User: The target is the PUA domain of glutamate 5-kinase from Streptococcus suis.

Target sequence: DAAVEVDAGAVDAMLHQGRSLLATGVKALEGDFEVGQVVEVYSQADHRLIGKGRVKLSSKDLQDQLANGRAEGVLIHRN

Starting antibody Fv, numbered sequentially along each chain: VH: QVQLQESGAEVMKPGASVKISCKATGYTYTNGSMEWVKQRPGHGLEWIGEIHFDNGVEYYNEKFKGKATFTADTSSNTAYMQLSSLTSEDSAVYYCARRLIRNTYWGQGTTLTVSS VL: DIELTQSPATLSVTPGDSVSLSCRASQSVGSQLHWYQQKSHESPRLLIKYATSRSSGIPSRFSGSGSGTDFTLSINSVETEDFGMYFCQQINNRPYTFGGGTKLEIK

The predicted pose of the binder on its target:
Amino acid sequence: DAAVEVDAGAVDAMLHQGRSLLATGVKALEGDFEVGQVVEVYSQADHRLIGKGRVKLSSKDLQDQLANGRAEGVLIHRN
Amino acid sequence: QVQLQESGAEVMKPGASVKISCKATGYTYTNGSMEWVKQRPGHGLEWIGEIHFDNGVEYYNEKFKGKATFTADTSSNTAYMQLSSLTSEDSAVYYCARRLIRNTYWGQGTTLTVSS
Amino acid sequence: DIELTQSPATLSVTPGDSVSLSCRASQSVGSQLHWYQQKSHESPRLLIKYATSRSSGIPSRFSGSGSGTDFTLSINSVETEDFGMYFCQQINNRPYTFGGGTKLEIK
Repeated sequence: DAAVEVDAGAVDAMLHQGRSLLATGVKALEGDFEVGQVVEVYSQADHRLIGKGRVKLSSKDLQDQLANGRAEGVLIHRN
Repeated sequence: QVQLQESGAEVMKPGASVKISCKATGYTYTNGSMEWVKQRPGHGLEWIGEIHFDNGVEYYNEKFKGKATFTADTSSNTAYMQLSSLTSEDSAVYYCARRLIRNTYWGQGTTLTVSS
Repeated sequence: DIELTQSPATLSVTPGDSVSLSCRASQSVGSQLHWYQQKSHESPRLLIKYATSRSSGIPSRFSGSGSGTDFTLSINSVETEDFGMYFCQQINNRPYTFGGGTKLEIK
């Protein structure tokens, strides 16, 4: 029931470079989640599911960071 | 969970104006939009337009320019649609909707009846 | 504006039948097409997003196919709760127009 949508740079980093998803790469979120929950990750460009990952921020904290322009750090580790 | 709650049914006289509200609850990113849809028997579903919460940008179906006006209050996650110079053609159910990542959420609908 | 033509206007079927509903766009919308179900006196409910992806909680008997201009919603083994209206909507170009709907009714 929880998802994030990420920009093209984040998609490339995750799929082609094996890198973590950074919080700043998130462009939308849907639903409630807590730290440690597995959420779905979608591409903003084509709206496709690109993977799942365990989040390091709650939906509330992520939304607050994004709304205040202070999103930084890793949201989902590459492993 | 994301939920959209619209204001209650309205009965109005021709020439009046009405303002319908749509409050979103649940965790959503504020960069999204609220969309408005009109439904009348025999006319199906008509997209009226949308307003974006983050920057206030509005897009109107040309058919509804001058009829519908959108506003939004990001602090309360509430969008508004005002319909002006009401006629019987404005009698309909009006929905707000929010297209998110996994789902499109719809309000319960606001029935507007315009009669003399 | 992009016109969406749904056919047939009405399908009369018996529970257990399988059906296909058509939505044809006047110009390509890529995969930017959603399908909704609307039961009497209810709000629309998203069934299929982006032509082929079932929305959360939608039974697997619903599936979508197509791209460009020709789209199909399939319901395998219709159940009694499936009767109602079905609409397609394109989200490729504003205004985000809807089709006229297909009524699925009991035979």

Expert: All structures and binding outcomes here come from a prediction model, not from measurement.

User: What does VH p.Tyr29Trp + p.Tyr105Pro do?

Expert: VH Tyr29 rests against target Lys27, Ala28, Leu29 and Leu66, while VH Tyr105 hydrogen-bonds to target Glu30. The predicted effect is strongly negative. Neither replacement keeps a steady contact, and the antibody shifts. Tryptophan may be too bulky, and proline cannot donate the hydrogen bond.

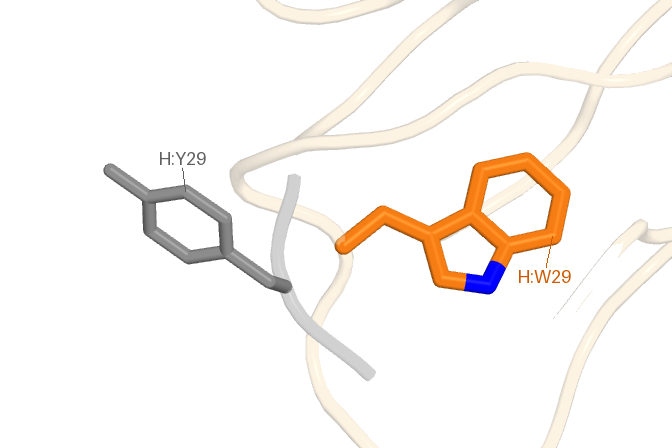
VH p.Tyr29Trp, with the old binder overlaid on the new pose, old side chain gray and new orange; target residues, blue elsewhere, are too distant to draw. In every panel, a dashed line is a polar contact in that particular model; the discussion ignores those that don't recur across predictions.

User: And VH p.Tyr27Arg + p.Tyr29Val?

Expert: Besides Tyr29, this replaces VH Tyr27, which lies against target Leu29, Asp32, Lys60 and Gln63 and shares a backbone hydrogen bond with Gly31. The pair is expected to reduce affinity. Arg27 forms a salt bridge with target Asp32, but Val29 only grazes Gln63. The charge pair probably cannot replace two rings' worth of packing.

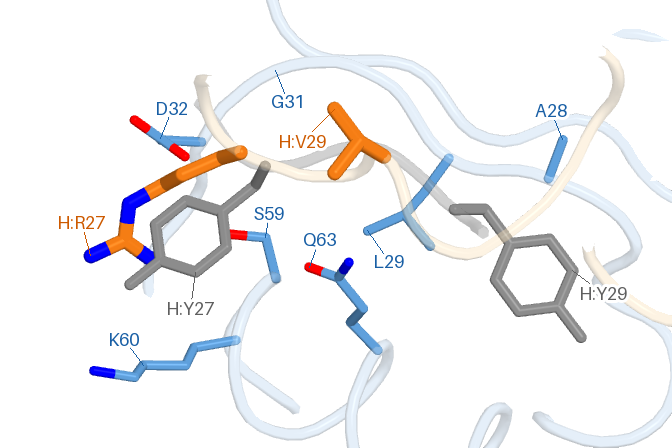
VH p.Tyr27Arg + p.Tyr29Val near target Leu29, Asp32, Lys60 and Gln63.

User: What about VH p.Glu58Lys + VL p.Gly30Asp?

Expert: Neither original residue has a steady target contact. These edits are expected to hurt. VL Asp30 pairs with target Arg48 and VH Lys58 stays unengaged, while VH Tyr27 loses its hold on target Gly31 and Lys60. Those losses may outweigh the salt bridge.

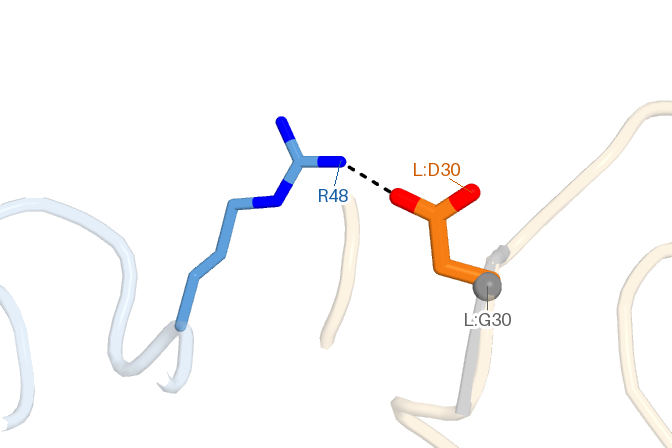
VL p.Gly30Asp beside target Arg48, with the old binder overlaid on the new pose.

User: How does VL p.Gln32Tyr + p.Tyr50Asn fare?

Expert: VL Gln32 brushes target His47, which VL Tyr50 both leans on and hydrogen-bonds to. Affinity is expected to fall sharply. Tyr32 reaches target Arg48, but Asn50 loses contact and the pose moves. Asparagine may be too short to stand in for the ring.

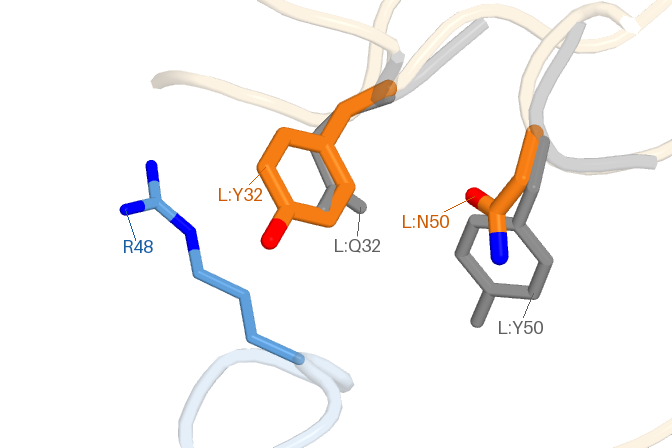
VL p.Gln32Tyr + p.Tyr50Asn with target Arg48, the old binder overlaid on the new pose.

User: What happens with VH p.Ile101Thr + p.Asn103His?

Expert: VH Ile101 nestles among target Ala3, Val4, Glu5, Ala28, Leu29, Glu30 and Tyr42, its backbone hydrogen-bonded to Glu30. VH Asn103 only skims Glu30. The predicted effect is strongly negative, and the antibody cannot be placed reliably. Threonine's hydroxyl may suit this largely nonpolar contact poorly, though His103 could contribute.

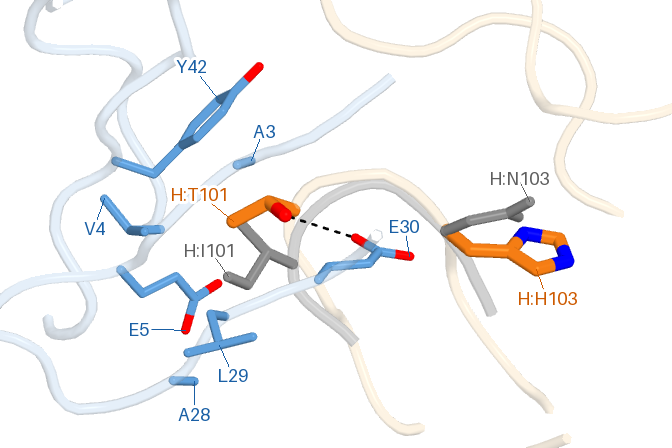
VH p.Ile101Thr + p.Asn103His near target Ala3, Glu5, Leu29, Glu30 and Tyr42.

User: And VH p.Thr28Met + VL p.Tyr50His?

Expert: VH Thr28 lightly touches target Leu29 and Gln63, and VL Tyr50 holds target His47. This variant is expected to reduce affinity. Met28 stays as marginal as threonine, while His50 loses the hydrogen bond and most of the packing, the likelier cause.

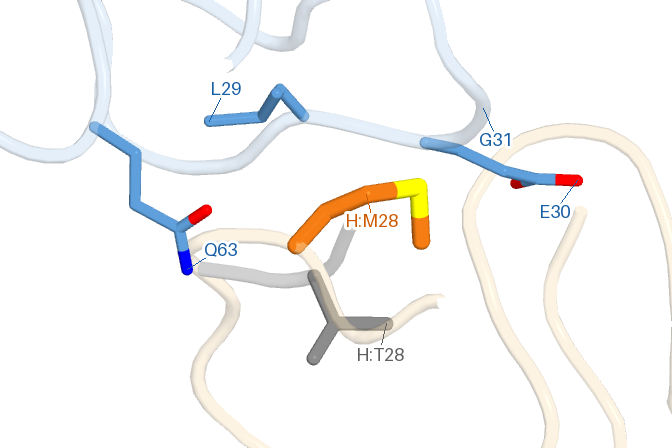
VH p.Thr28Met near target Leu29, Glu30, Gly31 and Gln63.

User: What about two lysines, VH p.Tyr27Lys + p.Ile101Lys?

Expert: These replace the ring beside target Asp32 and the isoleucine between target Ala3 and Leu29. They are expected to hurt badly, and no dependable pose emerges. Despite nearby acidic residues, partly burying a charge at VH 101 is probably costly, although Lys27 may share the blame.

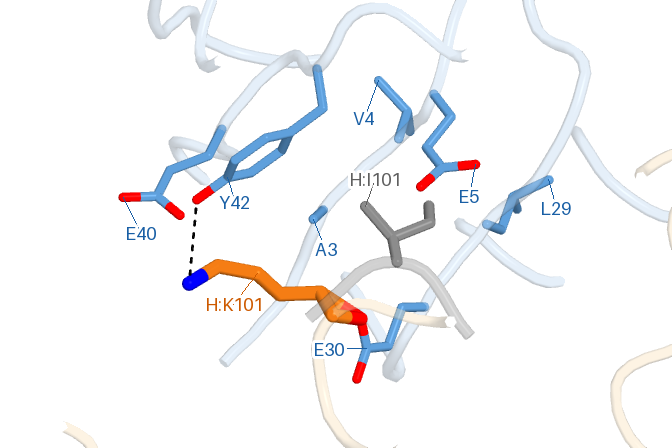
VH p.Ile101Lys among target Ala3, Glu5, Glu30, Glu40 and Tyr42.

User: And VH p.Tyr27Phe + p.Tyr29Phe?

Expert: Both tyrosines pack around target Leu29, and each loses only its hydroxyl. The predicted effect is negative. Neither phenylalanine keeps a steady contact, and VL Tyr50 loses its hydrogen bond to target His47. The contacts do not explain why so small a change spreads so far.

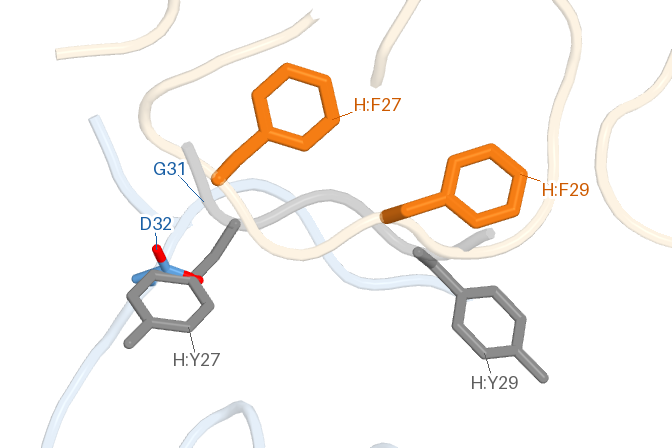
VH p.Tyr27Phe + p.Tyr29Phe with target Gly31 and Asp32, the old binder overlaid on the new pose.

User: What does VH p.Tyr27Trp + p.Ile101His do?

Expert: It alters the same contacts as the lysines, around target Asp32 and Ala3. Affinity is expected to drop. The pose shifts and Trp27 disengages. His101 hydrogen-bonds to target Tyr42 but packs only there and on Ala3, while VH Arg102 loses its salt bridge to target Glu40. A polar ring seems a poor substitute for aliphatic packing.

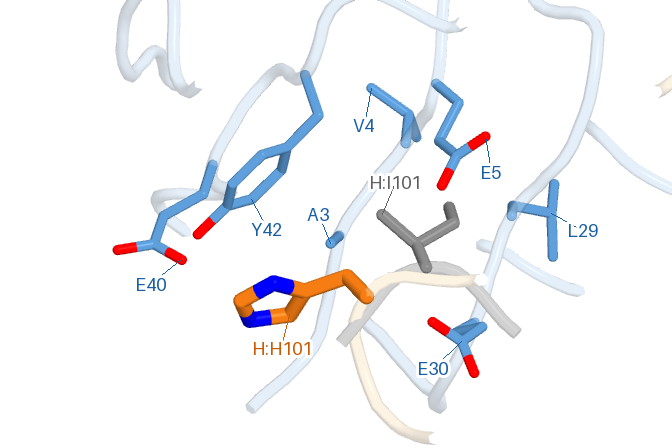
VH p.Ile101His near target Ala3, Leu29, Glu40 and Tyr42.

User: How about VH p.His52Phe + p.Ile101Val?

Expert: VH His52 has no steady contact, whereas VH Ile101 spans the patch from target Ala3 to Tyr42. The pair is expected to enhance affinity and becomes the running best. Phe52 settles on target Ala45. Val101 keeps much of the patch, and its backbone now bonds to target Glu5. In the shifted pose, VH Tyr27 leaves target Asp32 and Lys60, while VH Asn31 reaches target Lys27 and Gln44 and VH Arg99 meets target His47. A smaller nonpolar residue may allow better seating, but Phe52 could matter as much.

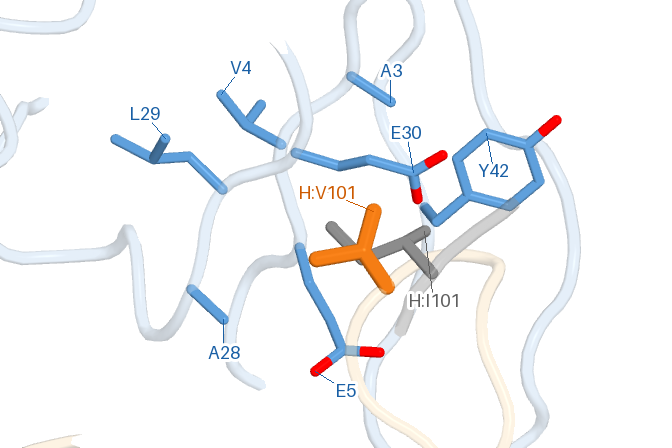
VH p.Ile101Val among target Ala3, Glu5, Ala28, Leu29 and Glu30.

User: From there, what about VH p.Tyr29Phe + p.Leu100Ile?

Expert: VH Tyr29 now rests only on target Ala28, and VH Leu100 grazes target Glu5 and Glu30. The predicted effect is positive, so both edits join the running best. Phe29 has no steady contact, and Ile100 adds just a faint touch on target Ala28. The contacts offer little explanation, though branched isoleucine might steady the loop.

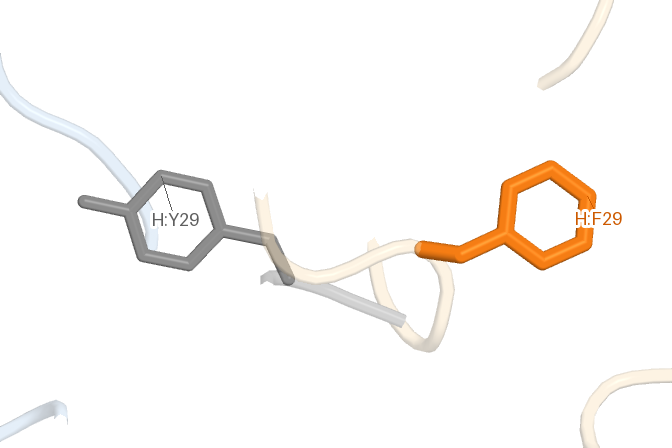
VH p.Tyr29Phe, with the old binder overlaid on the new pose and no target residue close enough to draw.

User: And VL p.Asn92Tyr + p.Tyr96Leu?

Expert: VL Asn92 hydrogen-bonds to target Arg48 through both backbone and side chain, and VL Tyr96 lies against target His47. These edits are expected to hurt. Tyr92 keeps the backbone bond but trades the other for packing, while Leu96 hardly reaches His47. Both changes plausibly loosen the grip on this target loop.

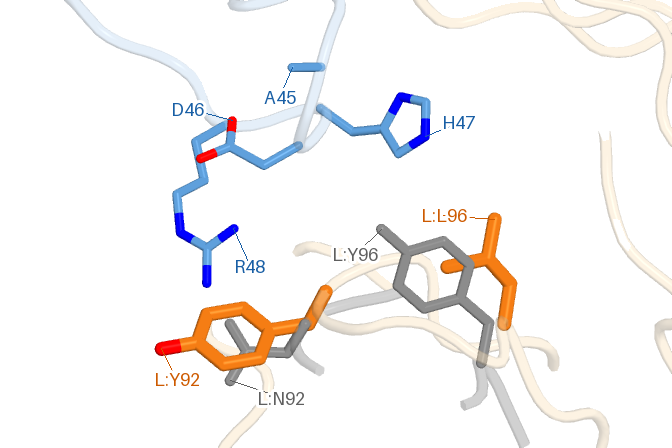
VL p.Asn92Tyr + p.Tyr96Leu beside target Ala45, Asp46, His47 and Arg48.

User: What happens with VH p.Val101Ile + p.Thr104Val?

Expert: VH Val101 sits among target Ala3, Glu5, Ala28, Leu29 and Glu30, and VH Thr104 makes no steady contact. The variant is expected to reduce affinity greatly. Ile101 regains target Val4 and Tyr42, but VH Arg102 loses its backbone bond and packing with target Glu30. Val104 stays unengaged. The extra carbon at 101 may displace its neighbor.

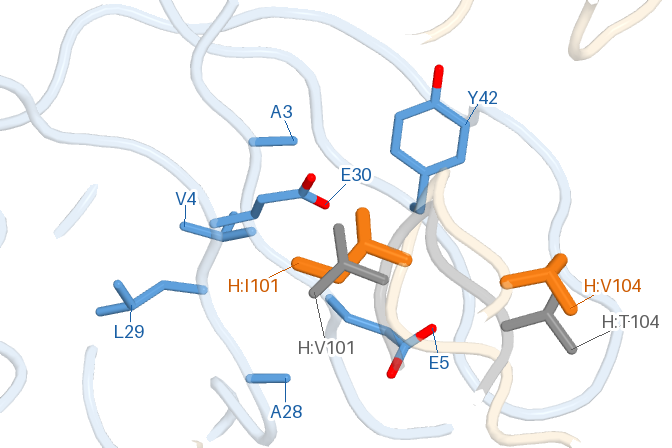
VH p.Val101Ile + p.Thr104Val near target Val4, Glu5, Glu30 and Tyr42.

User: And VH p.Arg99Gln + p.Thr104Val?

Expert: VH Arg99 packs against target His47, with VH Thr104 still out of contact. This pair is expected to help and is carried into the running best. Gln99 keeps the packing and Val104 has no steady partner, so the contacts leave the gain unexplained. Removing a positive charge near target His47 and Arg48 might help. Since Val104 is tolerated here, Ile101 looks the likelier problem in the previous variant.

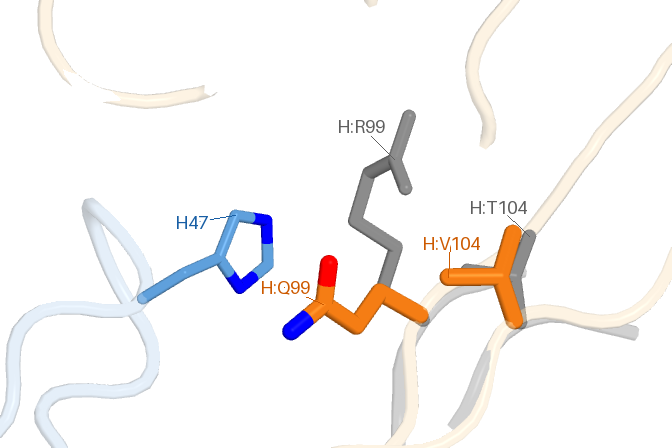
VH p.Arg99Gln + p.Thr104Val with target His47.

User: What about VH p.Ile100Leu + VL p.Tyr50Lys?

Expert: VH Ile100 skims target Glu5, Ala28 and Glu30. VL Tyr50 now rests on target Tyr42 and hydrogen-bonds to the backbone of His47. The predicted effect is strongly negative. Lys50 keeps that bond but loses Tyr42. Leu100 packs on target Glu30, while VH Val101 loses target Ala28, Leu29 and its bond to Glu5. Both the missing ring and the disturbed loop could be responsible.

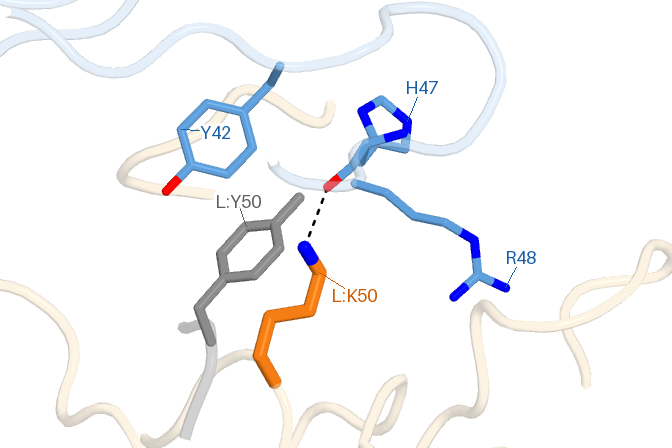
VL p.Tyr50Lys near target Tyr42, His47 and Arg48.

User: And VL p.Tyr50Phe + p.Tyr96Gly?

Expert: VL Tyr50 links target Tyr42 and His47, and VL Tyr96 also touches His47. Affinity is expected to decrease. Phe50 keeps Tyr42 but lacks the hydroxyl for the hydrogen bond, and Gly96 has no side chain to pack. Target His47 thus loses two partners, which probably explains the result.

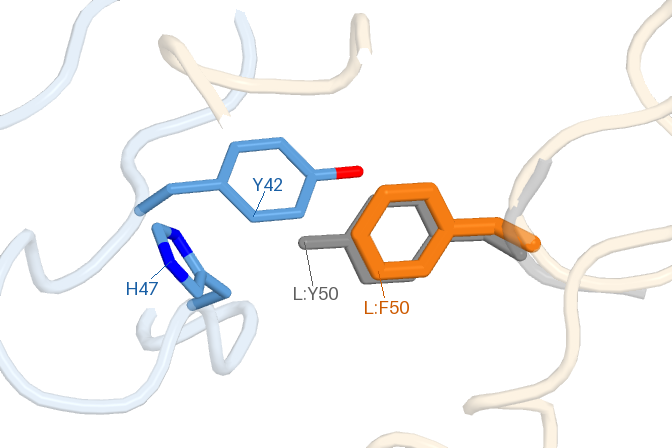
VL p.Tyr50Phe near target Tyr42 and His47.

User: Which design is best overall, and what does this target want?

Expert: The best carries VH p.Tyr29Phe + p.His52Phe + p.Arg99Gln + p.Leu100Ile + p.Ile101Val + p.Thr104Val, with VL unchanged. Its interface is confidently modelled, and it is expected to enhance affinity greatly over the start.

Its sequence: VH: QVQLQESGAEVMKPGASVKISCKATGYTFTNGSMEWVKQRPGHGLEWIGEIFFDNGVEYYNEKFKGKATFTADTSSNTAYMQLSSLTSEDSAVYYCARQIVRNVYWGQGTTLTVSS VL: DIELTQSPATLSVTPGDSVSLSCRASQSVGSQLHWYQQKSHESPRLLIKYATSRSSGIPSRFSGSGSGTDFTLSINSVETEDFGMYFCQQINNRPYTFGGGTKLEIK

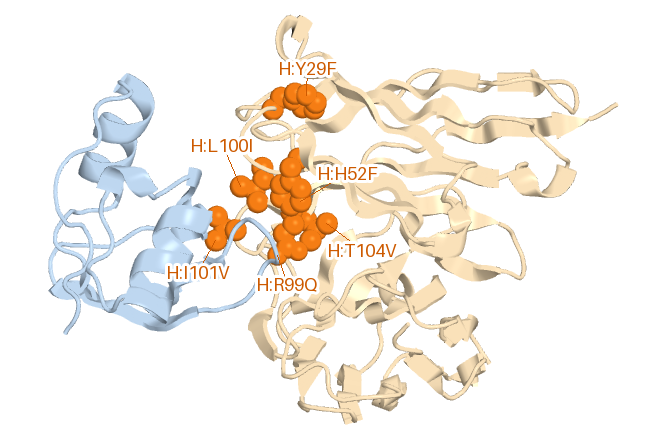
The final complex, target pale blue and binder pale orange, with side chains that differ from the start as orange spheres.

The predictions favor a grip on two regions. On the target strands bearing Ala3, Glu5, Ala28 and Leu29, they favor a small nonpolar valine at VH 101, with isoleucine beside it at 100. VH Arg102 supplies positive charge for target Asp1, Glu30 and Glu40, and VL Lys49 also pairs with Glu30.

On the target loop from Ala45 to Arg48, they favor aromatic packing and neutral hydrogen-bonding groups. VH Phe52 covers Ala45, VH Gln99 and VL Tyr96 pack on His47, and VL Asn92 bonds to Arg48. Tyrosine suits VL 50, offering a ring for target Tyr42 and a hydroxyl for the His47 backbone.

The predictions argue against polar, charged or larger residues at VH 101, replacing the tyrosines at VL 50 and 96, and gaining a peripheral salt bridge at the expense of packing. Because every variant pairs two edits, these preferences for individual positions remain inferences.